Tuning a minibinder against an HxlR-type helix-turn-helix protein

The target, an HTH hxlR-type domain-containing protein from Actinomycetes: MLQWQAEHVCSADQKSLTREILTRLGDKWTMLVVSTLAAGPQRFGSLLAQINGLSHRMLTVTLRALERDGLVSRTAYAEVPPRVEYELTPLGGTLIEIVGTVIDWVDGHQGEVRENRAAFDA

The starting binder, 91 residues long: SDENLSPQQLFAKFVAQLKQKLKEHGVFMISDKELDEMQKKYTRGAENPNTKIIILFGAAKILYRLKNADPKIVAEFKKIYQDFFKKMMAQ

This is the structural model for those sequences.
Amino acid sequence: MLQWQAEHVCSADQKSLTREILTRLGDKWTMLVVSTLAAGPQRFGSLLAQINGLSHRMLTVTLRALERDGLVSRTAYAEVPPRVEYELTPLGGTLIEIVGTVIDWVDGHQGEVRENRAAFDA
Amino acid sequence: SDENLSPQQLFAKFVAQLKQKLKEHGVFMISDKELDEMQKKYTRGAENPNTKIIILFGAAKILYRLKNADPKIVAEFKKIYQDFFKKMMAQ
């Protein structure tokens, strides 16, 4: 009993991080910010101007989450005022590949999924 | 001119521009056939709000596969991507 429960619970921390990353991959703002940064370093104002409907607050939250996970790096250049740029890290670049793989899966199975949905909703 | 193009048409233009630059510079890191298959894949879905995001990520994936080419050539690819991204977001 206790060993079974301990083994079940011992994976909970890894499952929590997995859940957090999967949630991030499904976030619209995360995907748009990562897409913009695929072309190279960007300033905060440039990201905000390029992504329609993105608020200052939402971009701040998105960039902080990406930076916390090491997917984006923030560099402050010594200027007055300081120039700050955001750039995908190598780890952040792997996110592009992972999202592409999910899209591939959907493409390969969307007919079946749509048929199953139609049958269920009938 | 580009203001009237659909997301799928903008992506087709992006792919065509990229093919031309790859050919001009003799870059063979991704083939024309592979690019055509990616274009079909990312534009095949039904028209819906998520089609733009899927197409943008498809283009980002292509760009990122080319990141280790000659830096001067990569700069040209990035410019093509940036122009494409701007037009997609103007939709």
């Amino acid at each position: 009993m206790l060993q079974w429960q301990a083994e079940h619970v011992c994976s909970a921390d890894q499952k929590s991080l997995t859940r957090e990353i999967l949630t991030r991959l499904g976030d619209k703002w995360t995907m748009l910010v990562v897409s913009t940064l695929a072309a190279g370093p960007q300033r905060f104002g440039s990201l905000l101007a390029q992504i329609n409907g993105l608020s200052h607050r939402m971009l701040t939250v998105t960039l902080r989450a990406l930076e916390r996970d090491g997917l984006v790096s923030r560099t402050a250049y010594a200027e007055v005022p300081p120039r700050v740029e955001y750039e995908l890290t190598p780890l952040g670049g792997t996110l592009i590949e992972i999202v592409g793989t999910v899209i591939d899966w959907v493409d390969g199975h969307q007919g079946e999924v749509r048929e199953n949905r139609a049958a269920f909703d009938a | 001119s580009d203001e009237n193009l659909s997301p799928q048409q903008l992506f087709a233009k992006f792919v065509a521009q990229l093919k031309q630059k790859l050919k001009e510079h003799g870059v063979f890191m991704i083939s024309d056939k592979e690019l055509d298959e990616m274009q079909k894949k990312y534009t095949r879905g039904a028209e819906n709000p998520n089609t733009k995001i899927i197409i943008l990520f498809g283009a980002a994936k292509i760009l990122y596969r080319l990141k280790n080419a000659d830096p001067k050539i990569v700069a040209e690819f990035k410019k093509i991507y940036q122009d494409f991204f701007k037009k997609m977001m103007a939709q």

The site was mostly helical. On the target, M31, V34, I96, V99 and I103 offered a hydrophobic surface, flanked by S35, T36, A38 and A39 and by the acidic E97, D104 and D107. The binder met it mainly with helices 3 and 4, while helix 2 reached the aspartates. All structures and binding effects described here were computed, and none was measured. Mutated positions always belong to the binder, and the residues they touch belong to the target.

The first round tried Y64H+M89Q. Y64 in helix 3 lay against G93 and I96, and M89 in helix 4 against I51 and N52. The pair was predicted to weaken binding. H64 kept the same neighbors, while Q89 shifted toward Q50 and added a hydrogen bond to N52, which perhaps failed to repay the loss of a hydrophobic side chain.

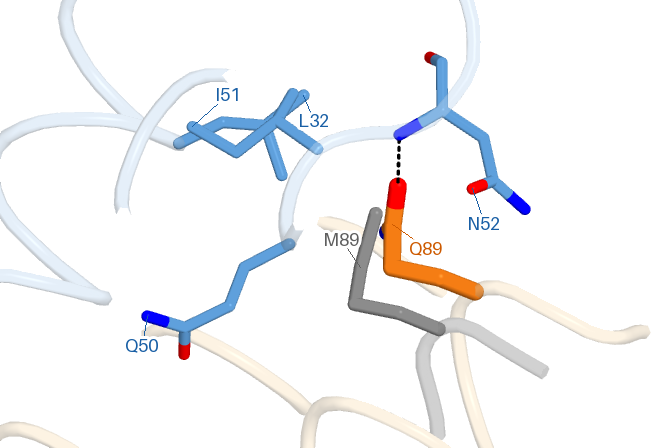
M89Q near target I51 and N52, with the old side chain gray, the new one orange and target residues blue. These views use one predicted model apiece and draw its polar contacts as dashes; the discussion ignores those that don't recur across predictions.

Round two returned to the start with K61L+Y64H, where K61 in helix 3 touched I96. This combination was predicted to boost binding and became the current lead. L61 covered I96 and E97, and H64 hydrogen-bonded to the G93 backbone. Leucine plausibly suits I96 better than a charged lysine does, though neither mutation was tested alone.

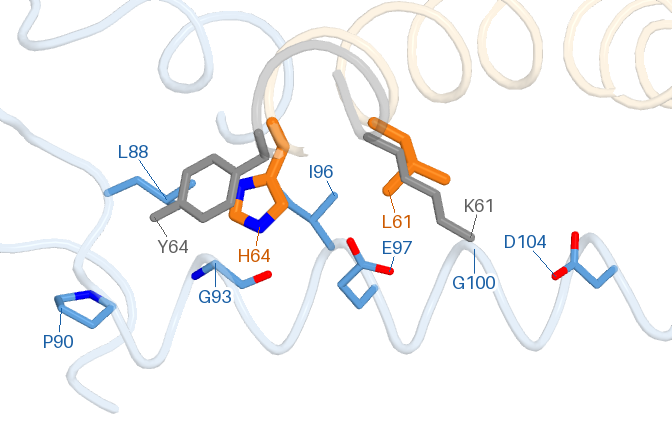
K61L+Y64H beside target G93, I96 and E97.

Next came I73V+M89Q, both in helix 4. I73 had no lasting target contact, and M89 rested on I51 and N52. The variant was predicted to bind more weakly. Q89 hydrogen-bonded to N52 but left I51. Glutamine had now featured in two setbacks, suggesting a preference for a nonpolar residue here.

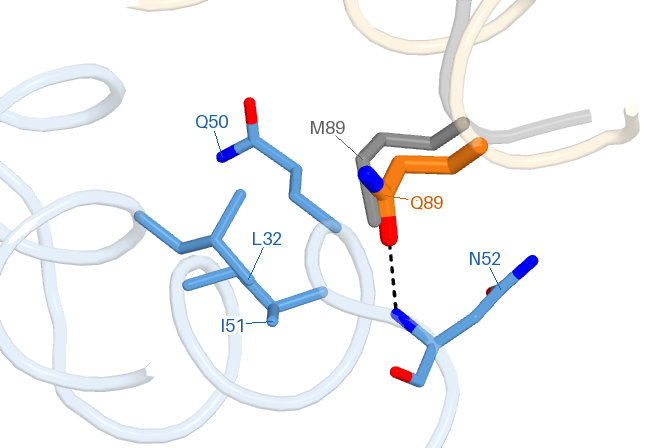
M89Q beside target Q50, I51 and N52.

Round four changed helix 2 with K40R+Y42V. K40 had no regular partner, and Y42 leaned on I103. Together they were predicted to strengthen binding, and both were carried forward. R40 formed a salt bridge with D107, and V42 still reached I103. Either the charge pairing or the more compact side chain could have helped.

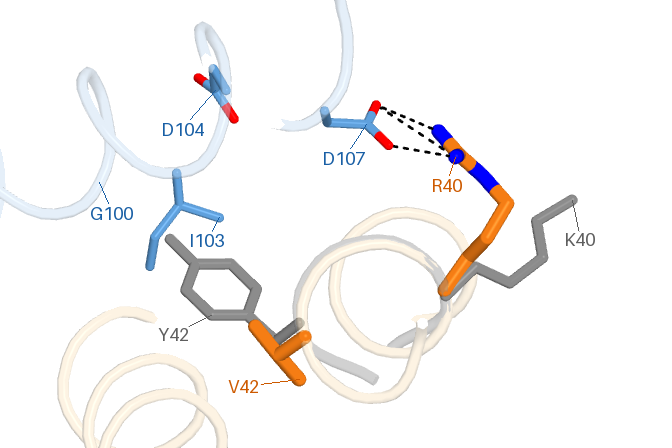
K40R+Y42V near target I103 and D107.

In F57L+Y81P, the original F57 in helix 3 spanned M31, V34, I96 and V99, while Y81 in helix 4 touched A39 and hydrogen-bonded to the S35 backbone. The mutations were predicted to diminish binding. L57 retained only M31 and V99, and P81 lost the hydrogen bond. Proline probably also disturbed its helix, since K78 and Q82 both left A39.

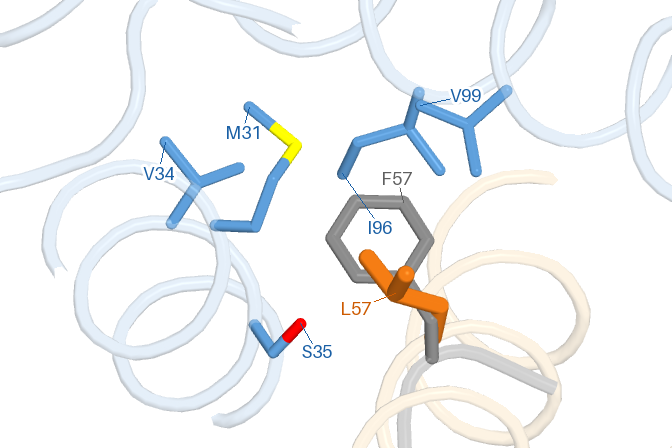
F57L among target M31, V34, I96 and V99.

Round six tried I54R+K78F. I54 in helix 3 sat against I103, and K78 against A39. This design was predicted to bind far more weakly. It could not be placed reliably on the target, so its contacts are unknown. Putting a charge against hydrophobic I103 is one plausible cause.

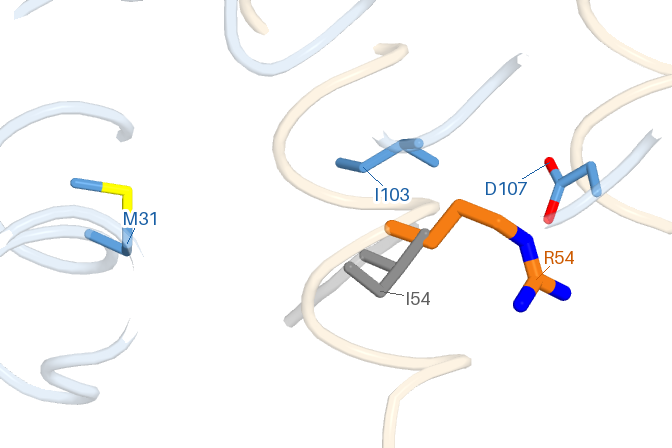
I54R with target M31, I103 and D107.

F85Q+M89T altered the end of helix 4, where F85 covered S35, T36, Q50 and I51, and M89 met I51 and N52. The pair was predicted to weaken binding greatly. Q85 hydrogen-bonded to T36 but touched nothing else, and T89 reached only Q50. Two polar replacements had apparently given up too much nonpolar contact.

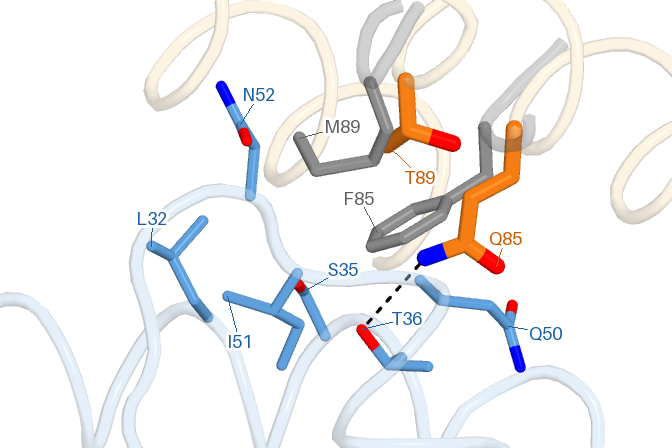
F85Q+M89T near target T36, Q50 and I51.

Round eight tested L61Y+L63Y in helix 3. L61 lay on I96 and E97, and L63 on A38 and A39. Binding was predicted to diminish sharply. The tyrosines kept those partners, but the binder's R65 lost a salt bridge to E97, and F85 left Q50. The larger rings may have nudged the helices out of position.

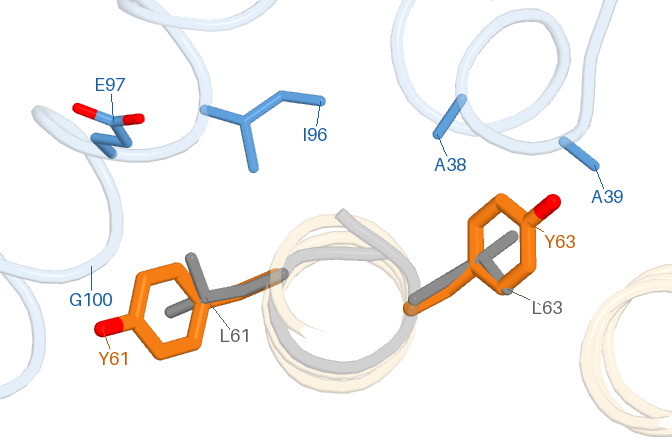
L61Y+L63Y beside target A38, A39, I96 and E97.

Then came N48D+F57M, pairing a loop residue that had no persistent contact with the phenylalanine over M31, V34, I96 and V99. The variant was predicted to bind more tightly and became the current lead. D48 stayed off the target, and M57 touched just M31 and V99, as leucine had. The contacts do not explain the gain.

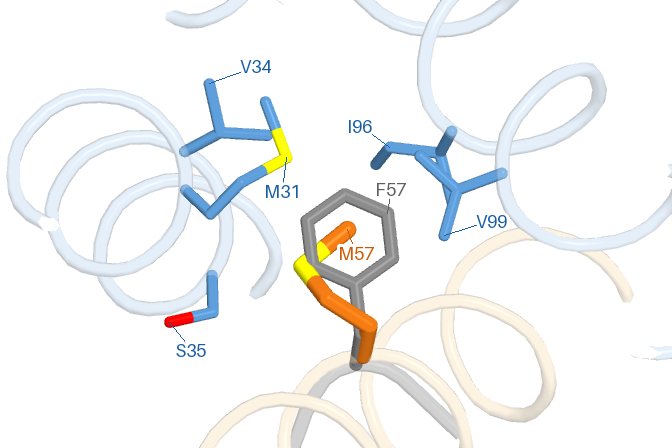
F57M among target M31, V34, I96 and V99.

Round ten, R40A+L63S, replaced the arginine paired with D107 and the leucine on A38 and A39. It was predicted to weaken binding substantially. The salt bridge disappeared, S63 only grazed the alanines, and H64 lost its hydrogen bond to G93. Serine was probably too small and polar for that patch.

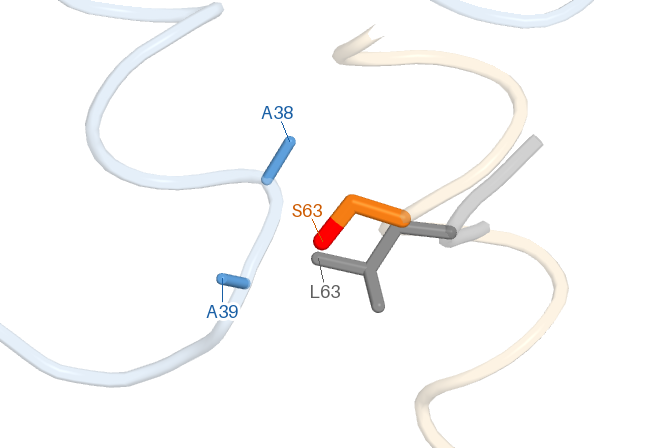
L63S facing target A38 and A39.

L61H+Q82P followed, with L61 on I96 and E97 and Q82 on A39. This design was predicted to bind much more weakly. H61 moved from E97 toward G100, the R65 salt bridge broke, and P82 left the target. A polar ring beside I96 and a proline within helix 4 could each have contributed.

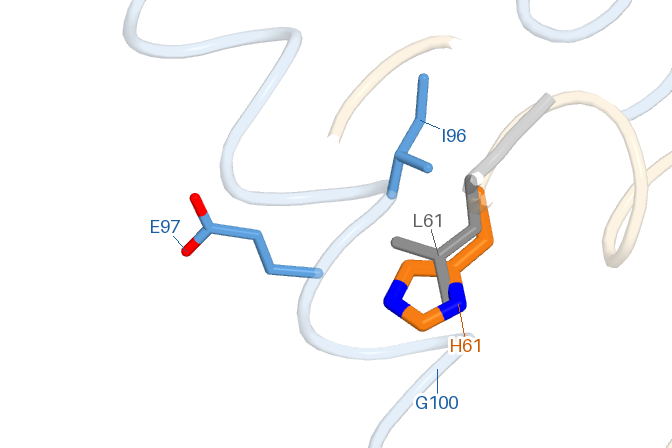
L61H near target I96, E97 and G100.

Round twelve tried R44K+A46P in the loop after helix 2. R44 touched Q110, while A46 had no stable contact. Binding was predicted to stay about the same, so the current lead stood. K44 still met Q110, and P46 stayed clear. A loop presumably accommodates proline more easily than a helix does.

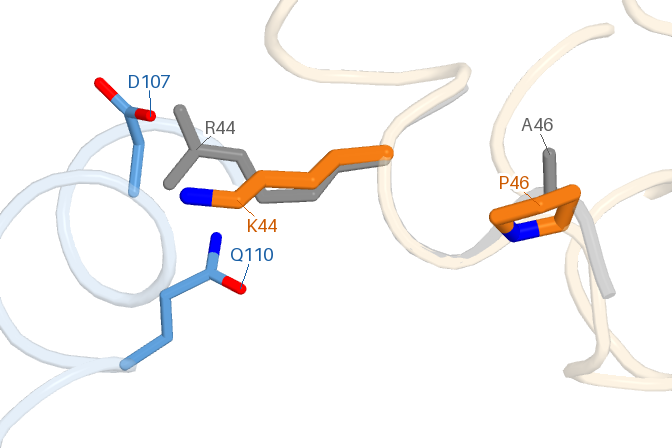
R44K+A46P near target D107 and Q110.

In H64F+F85V, H64 had hydrogen-bonded to G93 and touched I96 and E97, while F85 covered S35, T36 and Q50. The pair was predicted to leave binding essentially unchanged and was not kept. F64 lost the hydrogen bond but reached A38 and L88, whereas V85 only brushed S35 and T36. A gain at one position may have offset a loss at the other.

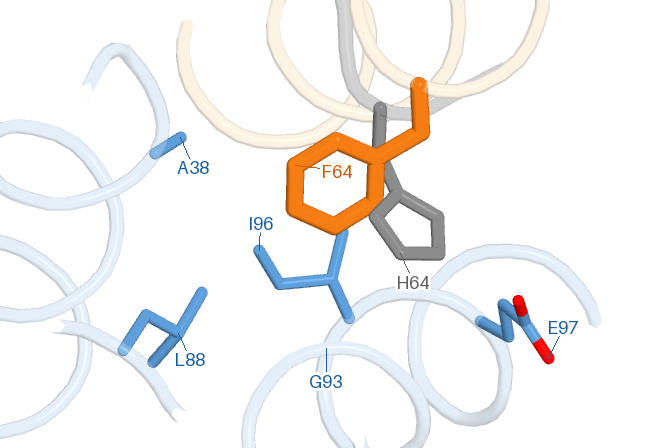
H64F among target A38, L88, G93 and I96.

Round fourteen combined R65H+F85Y. R65 in helix 3 paired with E97, and F85 lay over S35, T36 and Q50. The mutations were predicted to diminish binding. Y85 made hydrogen bonds to L32, S35 and T36, but H65 lost the salt bridge, and H64 let go of G93 and I96. The new bonds seemingly could not compensate.

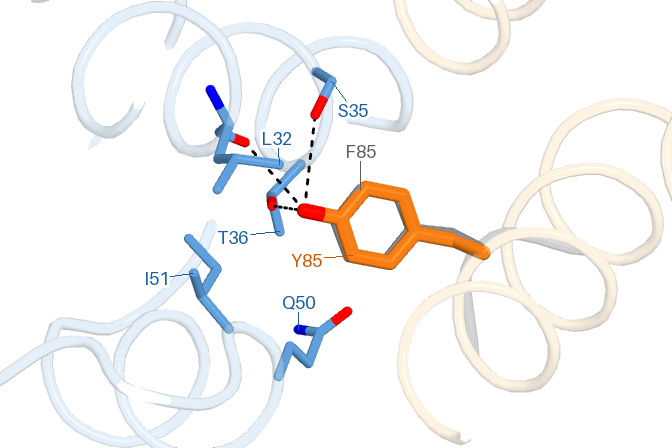
F85Y beside target L32, S35 and T36.

R44L+Y81I replaced the arginine at Q110 and the tyrosine that touched S35 and A39 and hydrogen-bonded to the S35 backbone. Binding was predicted to weaken drastically, and no trustworthy arrangement of the complex emerged. Isoleucine cannot supply that hydrogen bond, although R44L may share the blame.

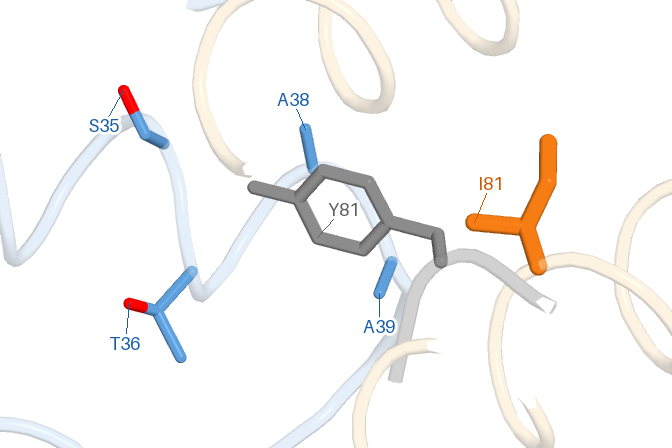
Y81I near target S35 and A39.

Round sixteen tried I53L+Y81L, with I53 in helix 3 against K28 and Y81 again on S35 and A39. The variant was predicted to bind far more weakly. L53 added L32, while L81 kept A39 but lost S35. Every replacement of Y81 had accompanied a setback, pointing to its ring and hydroxyl, though each came with a second mutation.

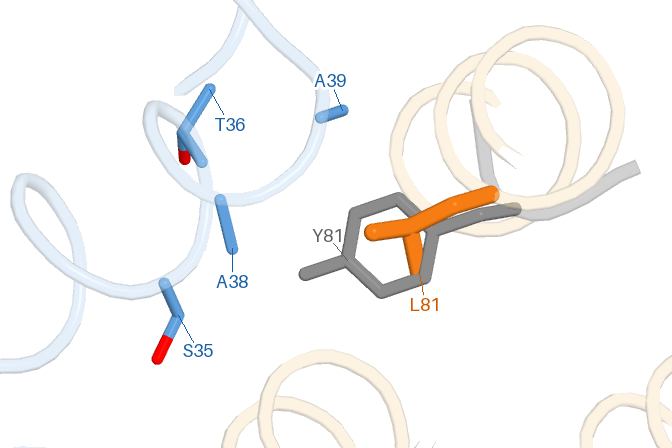
Y81L near target S35 and A39.

R40A+A90D changed the arginine paired with D107 and an alanine in helix 4 that skimmed N52. It was predicted to bind about as tightly as the current lead, which stayed. A40 lost the salt bridge, and D90 remained peripheral. That bridge therefore looked dispensable, making L63S the likelier cause of the drop in round ten.

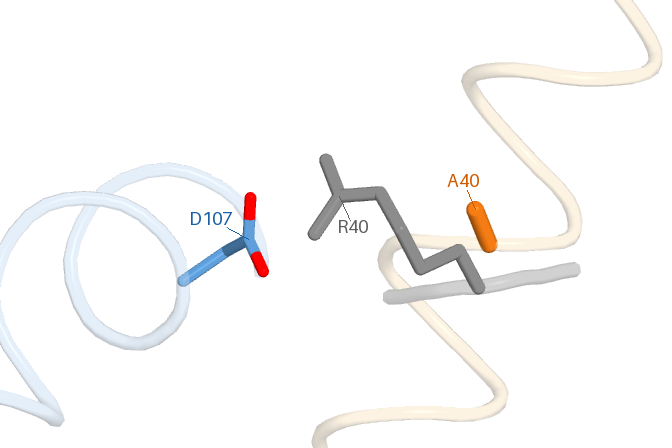
R40A beside target D107.

The best design overall came from round nine and carried K40R+Y42V+N48D+F57M+K61L+Y64H. It was predicted to bind far more tightly than the start, with a confidently modelled interface.

Its sequence: SDENLSPQQLFAKFVAQLKQKLKEHGVFMISDKELDEMQRKVTRGAEDPNTKIIILMGAALILHRLKNADPKIVAEFKKIYQDFFKKMMAQ

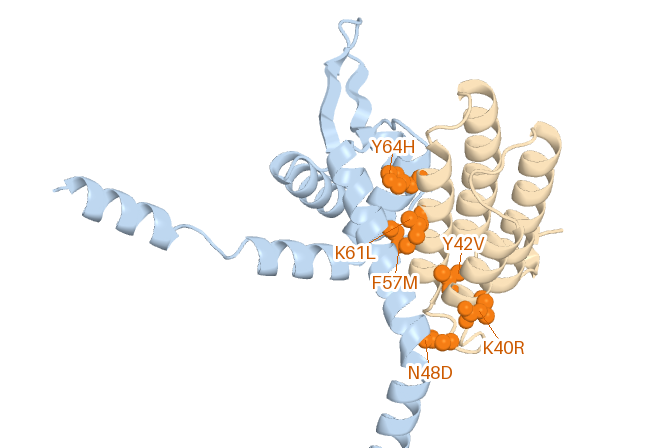
The final complex, with the target pale blue, the binder pale orange and side chains that differ from the start as orange spheres.

Although mutations always came in pairs, the predictions favor a consistent pattern. Helix 3 should present moderately sized hydrophobic side chains: I54 against target I103, M57 against M31 and V99, L61 against I96, and L63 against A38 and A39. Binder position 64 takes a ring beside G93, and R65 suits the target's E97. In helix 4, the predictions favor tyrosine at 81 for its hydrogen bond to the S35 backbone, with nonpolar residues at 85 and 89 near T36 and I51. The loop at 44 and 46 and the salt bridge from 40 look more forgiving. The predictions discourage prolines in helix 4, tyrosines at 61 and 63 together, and polar or charged replacements for the hydrophobic contacts, even when they bring new hydrogen bonds.